# Side-chain edits in a minibinder designed against RecX

The target is the regulatory protein RecX from a Crocinitomicaceae bacterium, and the sequence used may represent a single domain of it. The site is mostly helical and mixes exposed hydrophobic side chains with charged ones. Every structure and binding change described here comes from computation, and none has been measured.

Target sequence: MEWKEKIRHWCARCERSRSETKSKLNSLIASPREADEFLEILEKEGFINEERFMRAFIHDHFKLKNWGPRKLYHALLKKGCESHQIEENLALITPKEVRNALNQTIALRFTLYPDEHKTHRERLIRYLQNRGYTLDNILSALSRL

Starting binder sequence: MTVEEMQAIQLEAAREIARIIKKIEGPNASEIADRLMDLAQEKLMQIYQEERYEEGGIPPKRR

Folding the sequences together gives this model.
């Protein structure tokens, strides 16, 4: 079985970061130099593209999971993405979209813990911060309840 | 599956987790609920991504 076909198929299943692909290649072949060389080929051929990965990652985690911008940022750093590129892509999310995602997060949270903003306000704030929202956005959203 | 359908399923999952958590005794019930909700969201995202792949949403660039 040729590992080159295996890695191409793996990249085709979903968008992959450059760092994730390098790790996968190192699991398939012993030579780090050969892995680095083939990583360049995959990028040139369009099997991986860091910008395309970041946009897909942001869409999936922001739209589907309502992760806030700070959580998105740190998760993309863990994927090996460059900080400046992460900031540029996150800047495409509008303040209105952030507020809407935060409101949806709070509504979903209230299914688990009705009235948490009254009974356990500090716990709710910590939870929302851990979901990647800023304190300013959180306090503004809670003031409208 | 659409984003709206995903959100509706997430709401149903949260309702079931809330019901289950009322039966769990212990100091970590809130943490367990949070982890169950994270797992549900992760699984739903996997289903969404696999469905998109099967429909040709991210086709191979070569071959």

The 63-residue binder has two helices followed by a loop. Its first helix runs from target Leu64 to target Thr111 and Leu112. Its second helix pairs acidic side chains with target Arg109 and Arg131, then passes the region around target Asp60, while its loop reaches target Glu15 and Phe47. Each step modifies the reference, meaning the best design so far, and is compared with it. All edits are in the binder.

## 1. Ala33Gly

Binder Ala33, in the second helix, only grazes target Tyr113. Removing its methyl group is predicted to strengthen binding, and the variant becomes the reference.

Gly33 itself makes little contact, but binder Ile21 now rests against target Tyr113, and binder Asp34 gains a backbone hydrogen bond to the same tyrosine. Binder Gln41 loses its hydrogen bond to target Arg131. Glycine usually destabilizes a helix, but here the extra room may let the tyrosine settle closer.

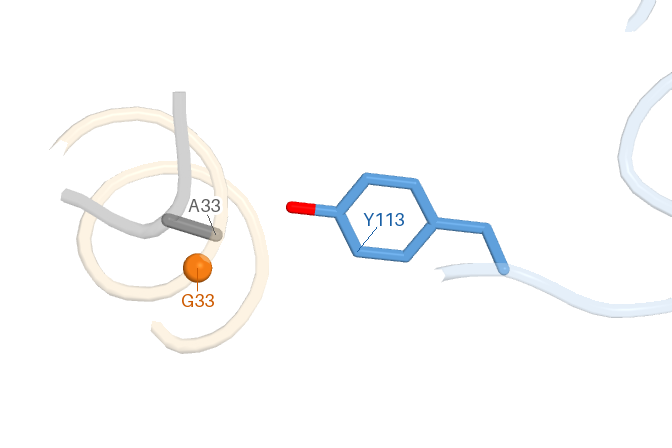
Ala33Gly beside target Tyr113, with the old side chain in gray, the new residue in orange and the target in blue. Throughout, dashed lines are the polar contacts of just the one model drawn; some don't hold up in repeat predictions, and the text doesn't count them.

## 2. Arg63Pro

Arg63 ends the binder's loop and has no stable partner on the target. Proline leaves predicted binding about the same, so the reference stands. The new residue also lacks a stable contact, which probably explains why the lost charge matters little.

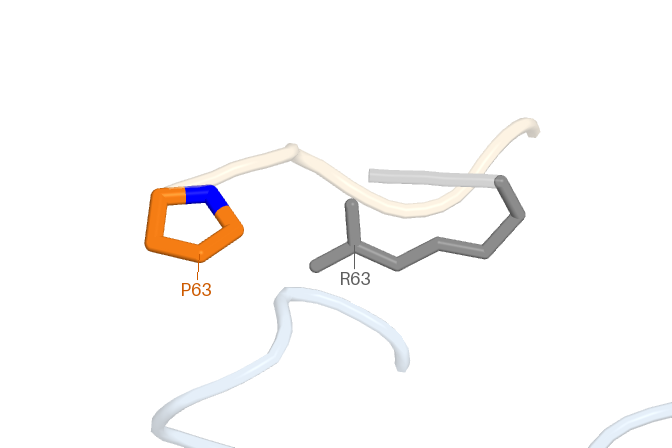
Arg63Pro, with the old binder superimposed on the new pose and no target residue near enough to draw.

## 3. Gln10Trp/Ile58Tyr

Binder Gln10, in the first helix, hydrogen-bonds to the backbone of target Leu64, and binder Ile58, in the loop, lies against target Glu15. Together, the aromatic replacements are predicted to weaken binding greatly, and they are discarded.

Trp10 trades the hydrogen bond for contact with target Leu108, while Tyr58 touches target Glu15 and Ala56. Binder Leu11, Ala14 and Arg15 all lose contact with target Thr111. The added bulk may displace the first helix, although neither edit can be blamed individually.

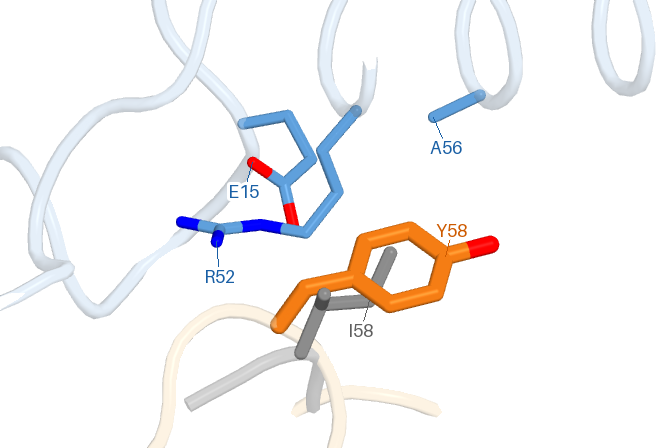
Ile58Tyr with target Glu15, Arg52 and Ala56.

## 4. Leu11Pro/Ile58Val

Binder Leu11 contacts target Thr111 from the first helix, and binder Ile58 meets target Glu15. Modelled binding hardly changes, and neither edit is kept.

Pro11 sits against target Leu108, Val58 only brushes target Glu15, and the salt bridge from binder Glu50 to target Arg13 disappears. Proline tends to disrupt helices, and the contacts do not explain why it is tolerated here.

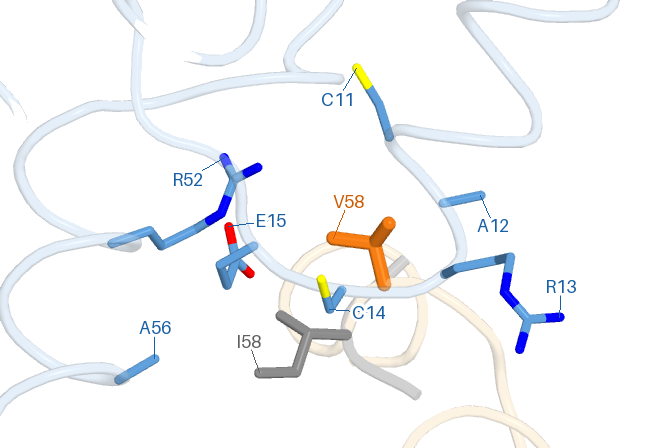
Ile58Val with the target segment from Cys11 to Glu15, plus target Arg52 and Ala56.

## 5. Met45Leu

Binder Met45, in the second helix, nestles among target Asp60, His61, Leu64 and Lys65. With leucine, predicted binding holds level and the reference is unchanged.

Leu45 retains these partners except Leu64, and binder Gln41 regains its hydrogen bond to target Arg131. A shorter, branched hydrophobic side chain appears to cover this patch adequately.

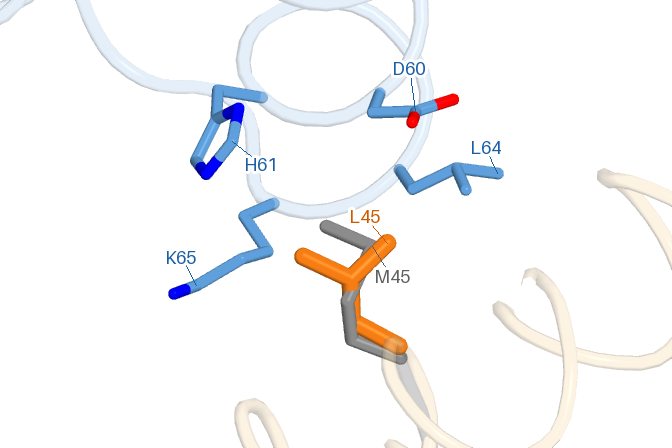
Met45Leu among target Asp60, His61, Leu64 and Lys65.

## 6. Ala18His/Tyr53Val

Binder Ala18, in the first helix, touches target Leu112, while binder Tyr53, in the second, lies against target Ala12 and Arg13. The pair has little computed effect on binding and is set aside.

His18 adds a hydrogen bond to the backbone of target Leu112 and reaches target Pro114. Val53 retains only target Arg13. A gain may offset a loss, or both edits may be neutral.

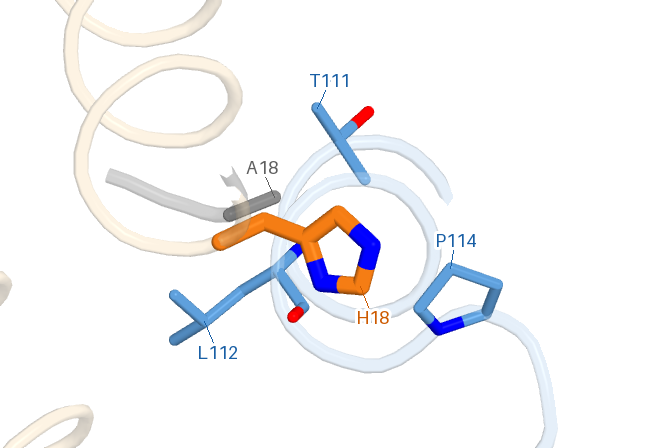
Ala18His with target Thr111, Leu112 and Pro114.

## 7. Ile17His

Binder Ile17, in the first helix, makes hydrophobic contact with target Leu112. Histidine is predicted to weaken binding sharply, so isoleucine stays.

His17 scarcely reaches the leucine, and binder Val3 and Gln7 lose their contacts with target Lys63. New interactions elsewhere, including binder Ser30 against target Arg123, do not compensate. A flat, polar ring is probably a poor substitute for an aliphatic side chain against this leucine.

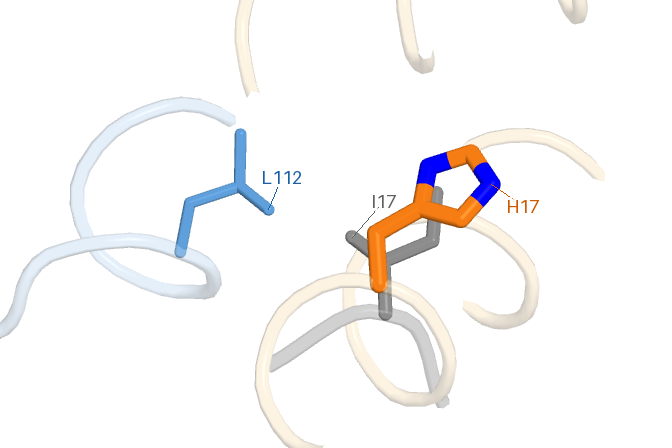
Ile17His beside target Leu112.

## 8. Ala18Val/Asp34Gln

Binder Ala18 touches target Leu112. Binder Asp34, in the second helix, forms a salt bridge with target Arg109 and hydrogen-bonds to target Tyr113. A large loss of binding is predicted for the pair, which is rejected.

Gln34 hydrogen-bonds to target Arg109 but gives up the charge pairing and the bonds to target Tyr113. Val18 contacts target Thr111 and Leu112, while binder Leu11 and Ala14 come away from that threonine. The missing carboxylate is a plausible cause, though crowding by valine may contribute.

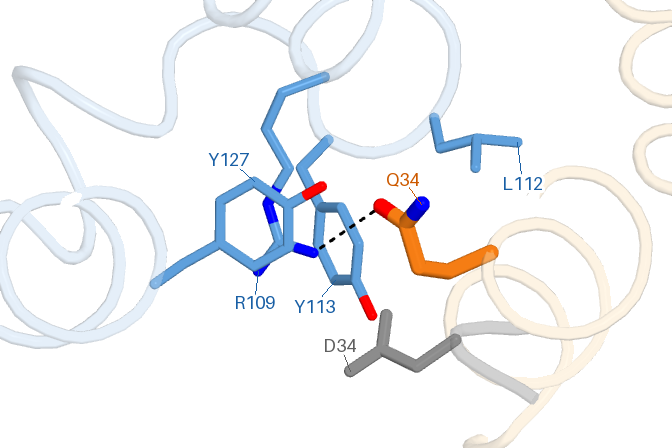
Asp34Gln with target Arg109, Leu112, Tyr113 and Tyr127.

## 9. Ser30Asp

Binder Ser30, early in the second helix, touches target Tyr113 and makes a backbone hydrogen bond to it. The aspartate variant is expected to bind about as well as the reference and is not adopted.

Asp30 preserves these interactions and adds a salt bridge to target Arg123. The cost of stripping water from the charges may cancel their attraction.

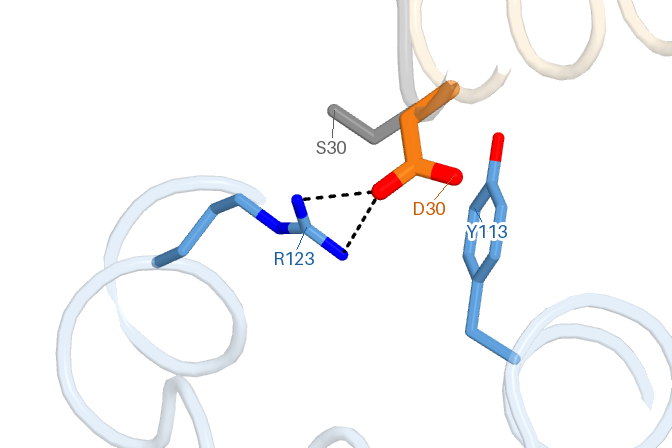
Ser30Asp with target Tyr113 and Arg123.

## 10. Asp34Leu

Leucine replaces binder Asp34, the partner of target Arg109 and Tyr113. This edit is predicted to weaken binding severely, and the reference stands.

Leu34 loses those partners and leans on target Leu112 instead. The binder's first helix also changes contacts, with its Ile17 leaving target Leu112 and its Leu11 and Arg15 leaving target Thr111. Because the edit is made alone, it shows that position 34 matters, probably because the aspartate's charge and hydrogen bonds hold the binder in register.

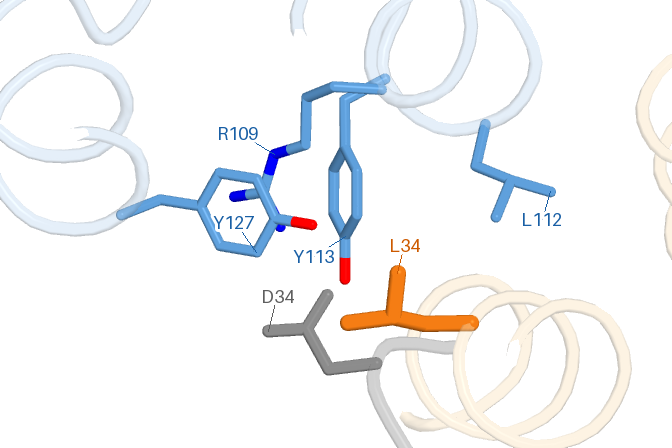
Asp34Leu with target Arg109, Leu112, Tyr113 and Tyr127.

## 11. Ala18His/Ile58Pro

Binder Ala18 and Ile58 contact target Leu112 and Glu15, respectively. No clear change in binding is predicted, and the edits are dropped.

His18 again bonds to the backbone of target Leu112. Pro58 moves onto target Ala12 and Cys14, and binder Glu50 loses its salt bridge to target Arg13. As in step 6, histidine seems to fit at position 18 without evident benefit.

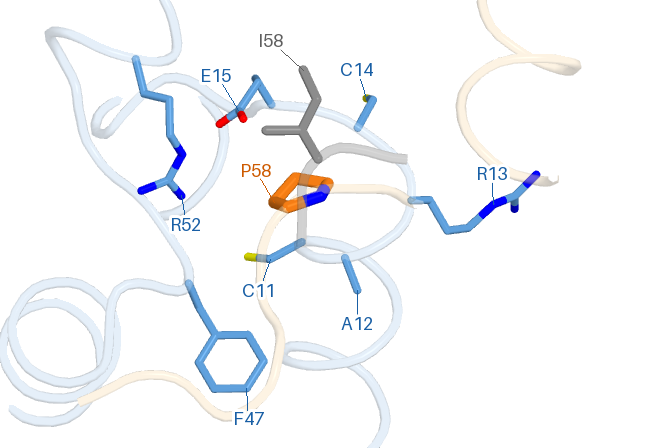
Ile58Pro with the target segment from Cys11 to Glu15, plus target Phe47 and Arg52.

## 12. Gly33Leu/Arg52Lys

Binder Gly33 lightly touches target Leu112 and Tyr113, and binder Arg52, farther along the second helix, forms a salt bridge with target Asp60. The combination is predicted to weaken binding greatly and is not retained.

The modelled complex is too uncertain for new contacts to be assigned. Leucine may obstruct the space opened in step 1, whereas lysine preserves a positive charge, but this step does not separate their effects.

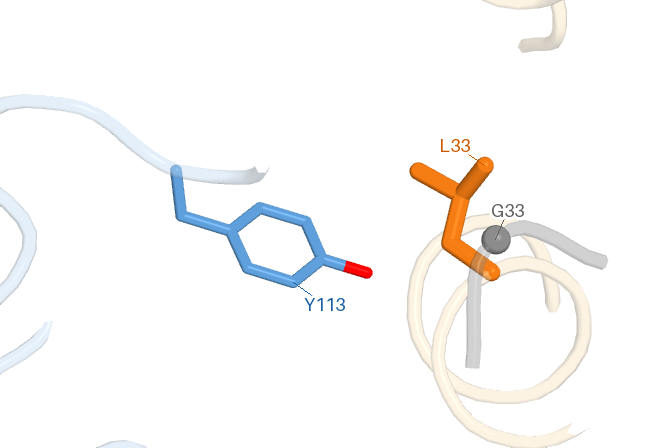
Gly33Leu beside target Tyr113.

## 13. Leu11Phe/Ser30Phe

Binder Leu11 rests on target Thr111, and binder Ser30 on target Tyr113. The phenylalanines are predicted to strengthen binding, and both join Gly33 in the new reference.

Phe11 lies against target Ala107 and Leu108. Phe30 keeps the backbone hydrogen bond to target Tyr113 and spreads across that residue and target Glu116, His120 and Arg123. Broader burial of surface probably outweighs the loss of the salt bridge from binder Glu50 to target Arg13, although each ring's share is unknown.

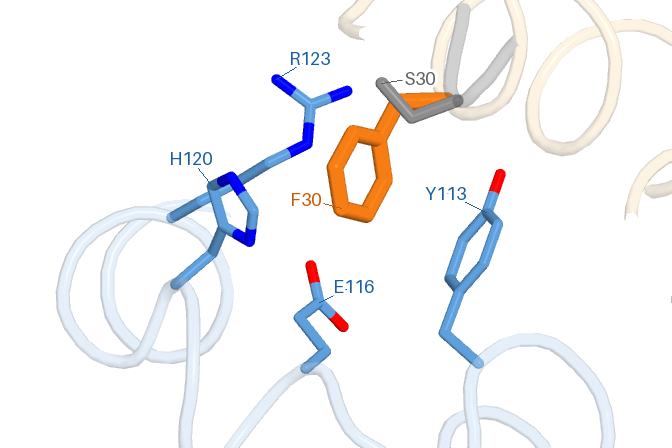
Ser30Phe with target Tyr113, Glu116, His120 and Arg123.

## 14. Glu31Asp

Binder Glu31, in the second helix, makes only glancing contact with target Arg123. Shortening it leaves computed binding essentially unchanged, and glutamate stays. Asp31 has no persistent partner, suggesting that this position is peripheral.

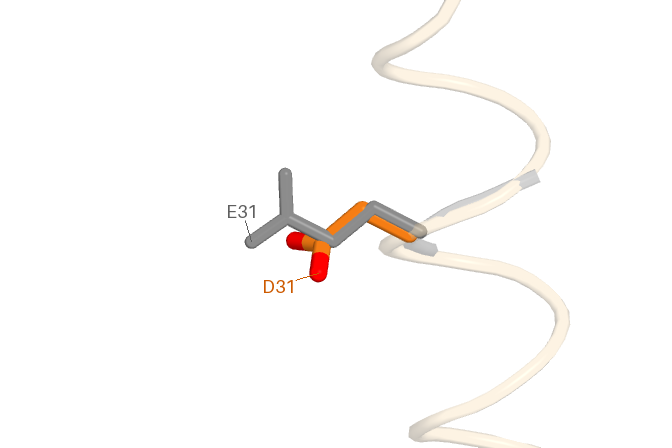
Glu31Asp, with no target residue close enough to show.

## 15. Gln41Glu

Binder Gln41, midway along the second helix, sits just within reach of target Lys65, Leu108 and Arg131. Predicted binding is similar with glutamate, so the reference remains.

Glu41 contacts target Lys65 and forms a salt bridge with target Arg131. Meanwhile, binder Gln7 and Gln10 lose their hydrogen bonds to the backbone of target Lys63 and Leu64, which may offset the gain.

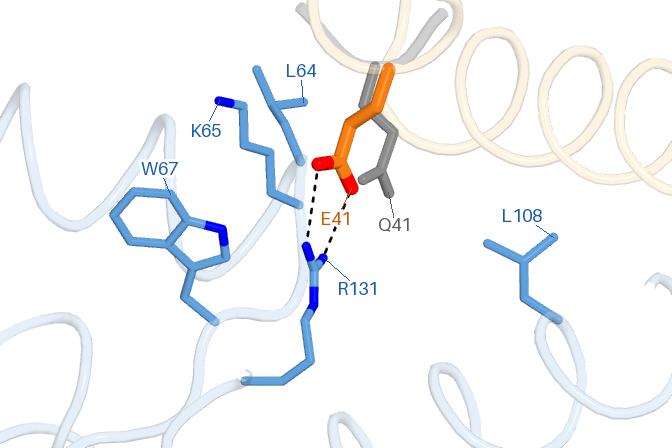
Gln41Glu with target Leu64, Lys65, Trp67, Leu108 and Arg131.

## 16. Gln10Lys

Binder Gln10 hydrogen-bonds to the backbone of target Leu64. Lysine makes little difference to modelled binding and is not carried forward.

Lys10 preserves the bond and also touches target Leu108. A slender, flexible hydrogen-bond donor seems to suit this position, whereas the bulky tryptophan of step 3 loses the bond.

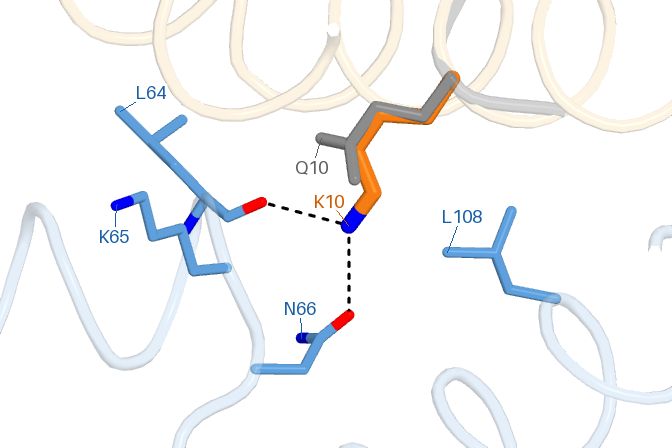
Gln10Lys with target Leu64, Lys65, Asn66 and Leu108.

## 17. Tyr53Val/Pro60His

Binder Tyr53 lies against target Arg13, and binder Pro60, in the loop, against target Phe47. The edits are predicted neither to strengthen nor to weaken binding appreciably, and the reference holds.

Val53 still reaches target Arg13, while His60 exchanges target Phe47 for contact and a hydrogen bond with target Arg52. The loop appears to have alternative contacts of similar value.

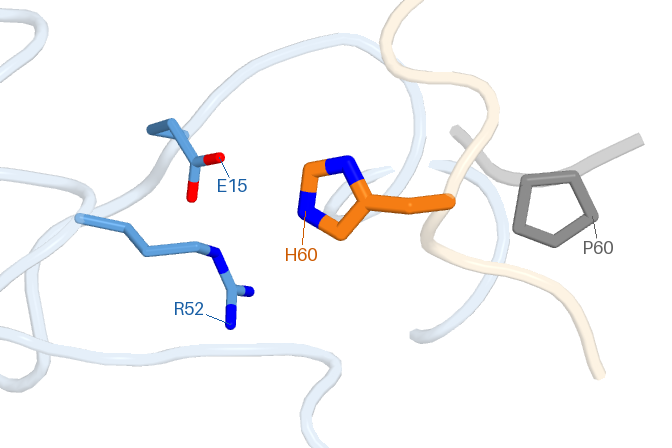
Pro60His with target Glu15 and Arg52, the old binder overlaid on the new pose.

## 18. Met45Leu/Tyr53Val

Binder Met45 contacts target Asp60, His61, Leu64 and Lys65, and binder Tyr53 contacts target Arg13. Expected binding stays about level, and neither edit is adopted.

Leu45 again loses only target Leu64, Val53 keeps its partner, and binder Lys61 gains a hydrogen bond to the backbone of target Cys11. In line with earlier steps, both positions seem to accept smaller hydrophobic residues.

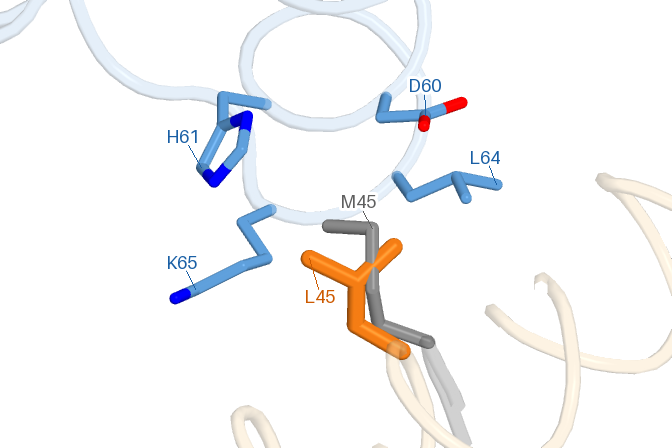
Met45Leu with target Asp60, His61, Leu64 and Lys65.

## 19. Arg15Asn/Arg52Asn

Binder Arg15 rests against target Thr111 from the first helix, and binder Arg52 pairs with target Asp60. Replacing both has little predicted effect on binding, and the reference is retained.

Asn15 maintains the threonine contact, while Asn52 has no stable partner. The salt bridge therefore looks dispensable, which points indirectly to Gly33Leu as the damaging edit in step 12.

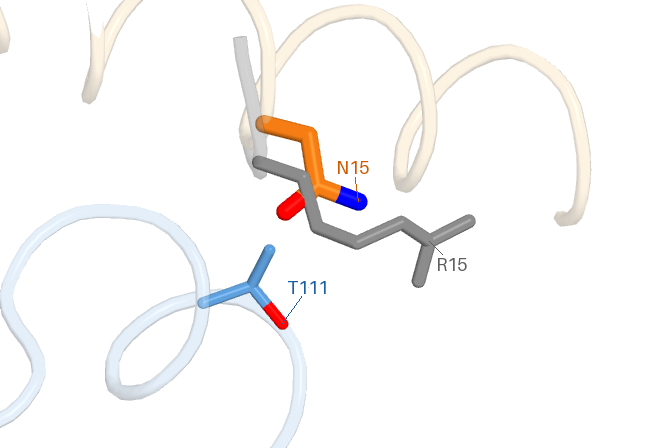
Arg15Asn beside target Thr111.

## The resulting design and the preferences of RecX

The best design comes from step 13 and carries Leu11Phe/Ser30Phe/Ala33Gly. It is predicted to bind far more strongly than the starting binder, and its interface is modelled with confidence.

Final binder sequence: MTVEEMQAIQFEAAREIARIIKKIEGPNAFEIGDRLMDLAQEKLMQIYQEERYEEGGIPPKRR

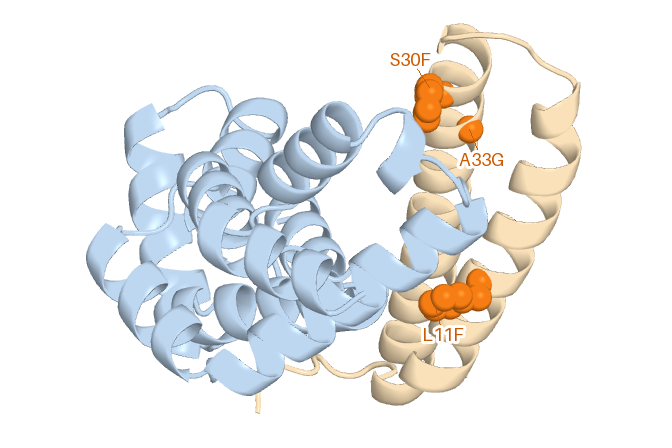
The final complex, with the target in pale blue, the binder in pale orange and the side chains that differ from the start as orange spheres.

The predictions favor a close fit around the target stretch from Ala107 to Tyr113. On the binder, this means an aliphatic residue at position 17 against target Leu112, and glycine at 33 beside target Tyr113. It also means aspartate at 34, which in the final design hydrogen-bonds to that tyrosine and pairs with target Arg109 and Arg123. Phenylalanines at binder positions 11 and 30 are favored together, covering opposite ends of the stretch.

Around target Leu64, the predictions accept glutamine or lysine as a hydrogen-bond donor at binder position 10, and methionine or leucine at 45. Binder Val3, Met6 and Tyr48 also cover this leucine, but their importance is untested. Binder positions 15, 31, 52 and 53 and the loop appear more permissive, and added salt bridges from positions 30 and 41 bring no clear predicted gain.

The clearest edits to avoid are a polar ring at binder position 17 and removal of the carboxylate at 34. Evidence from paired edits also argues against bulk at 33, and against combinations that pull the first helix away from target Thr111.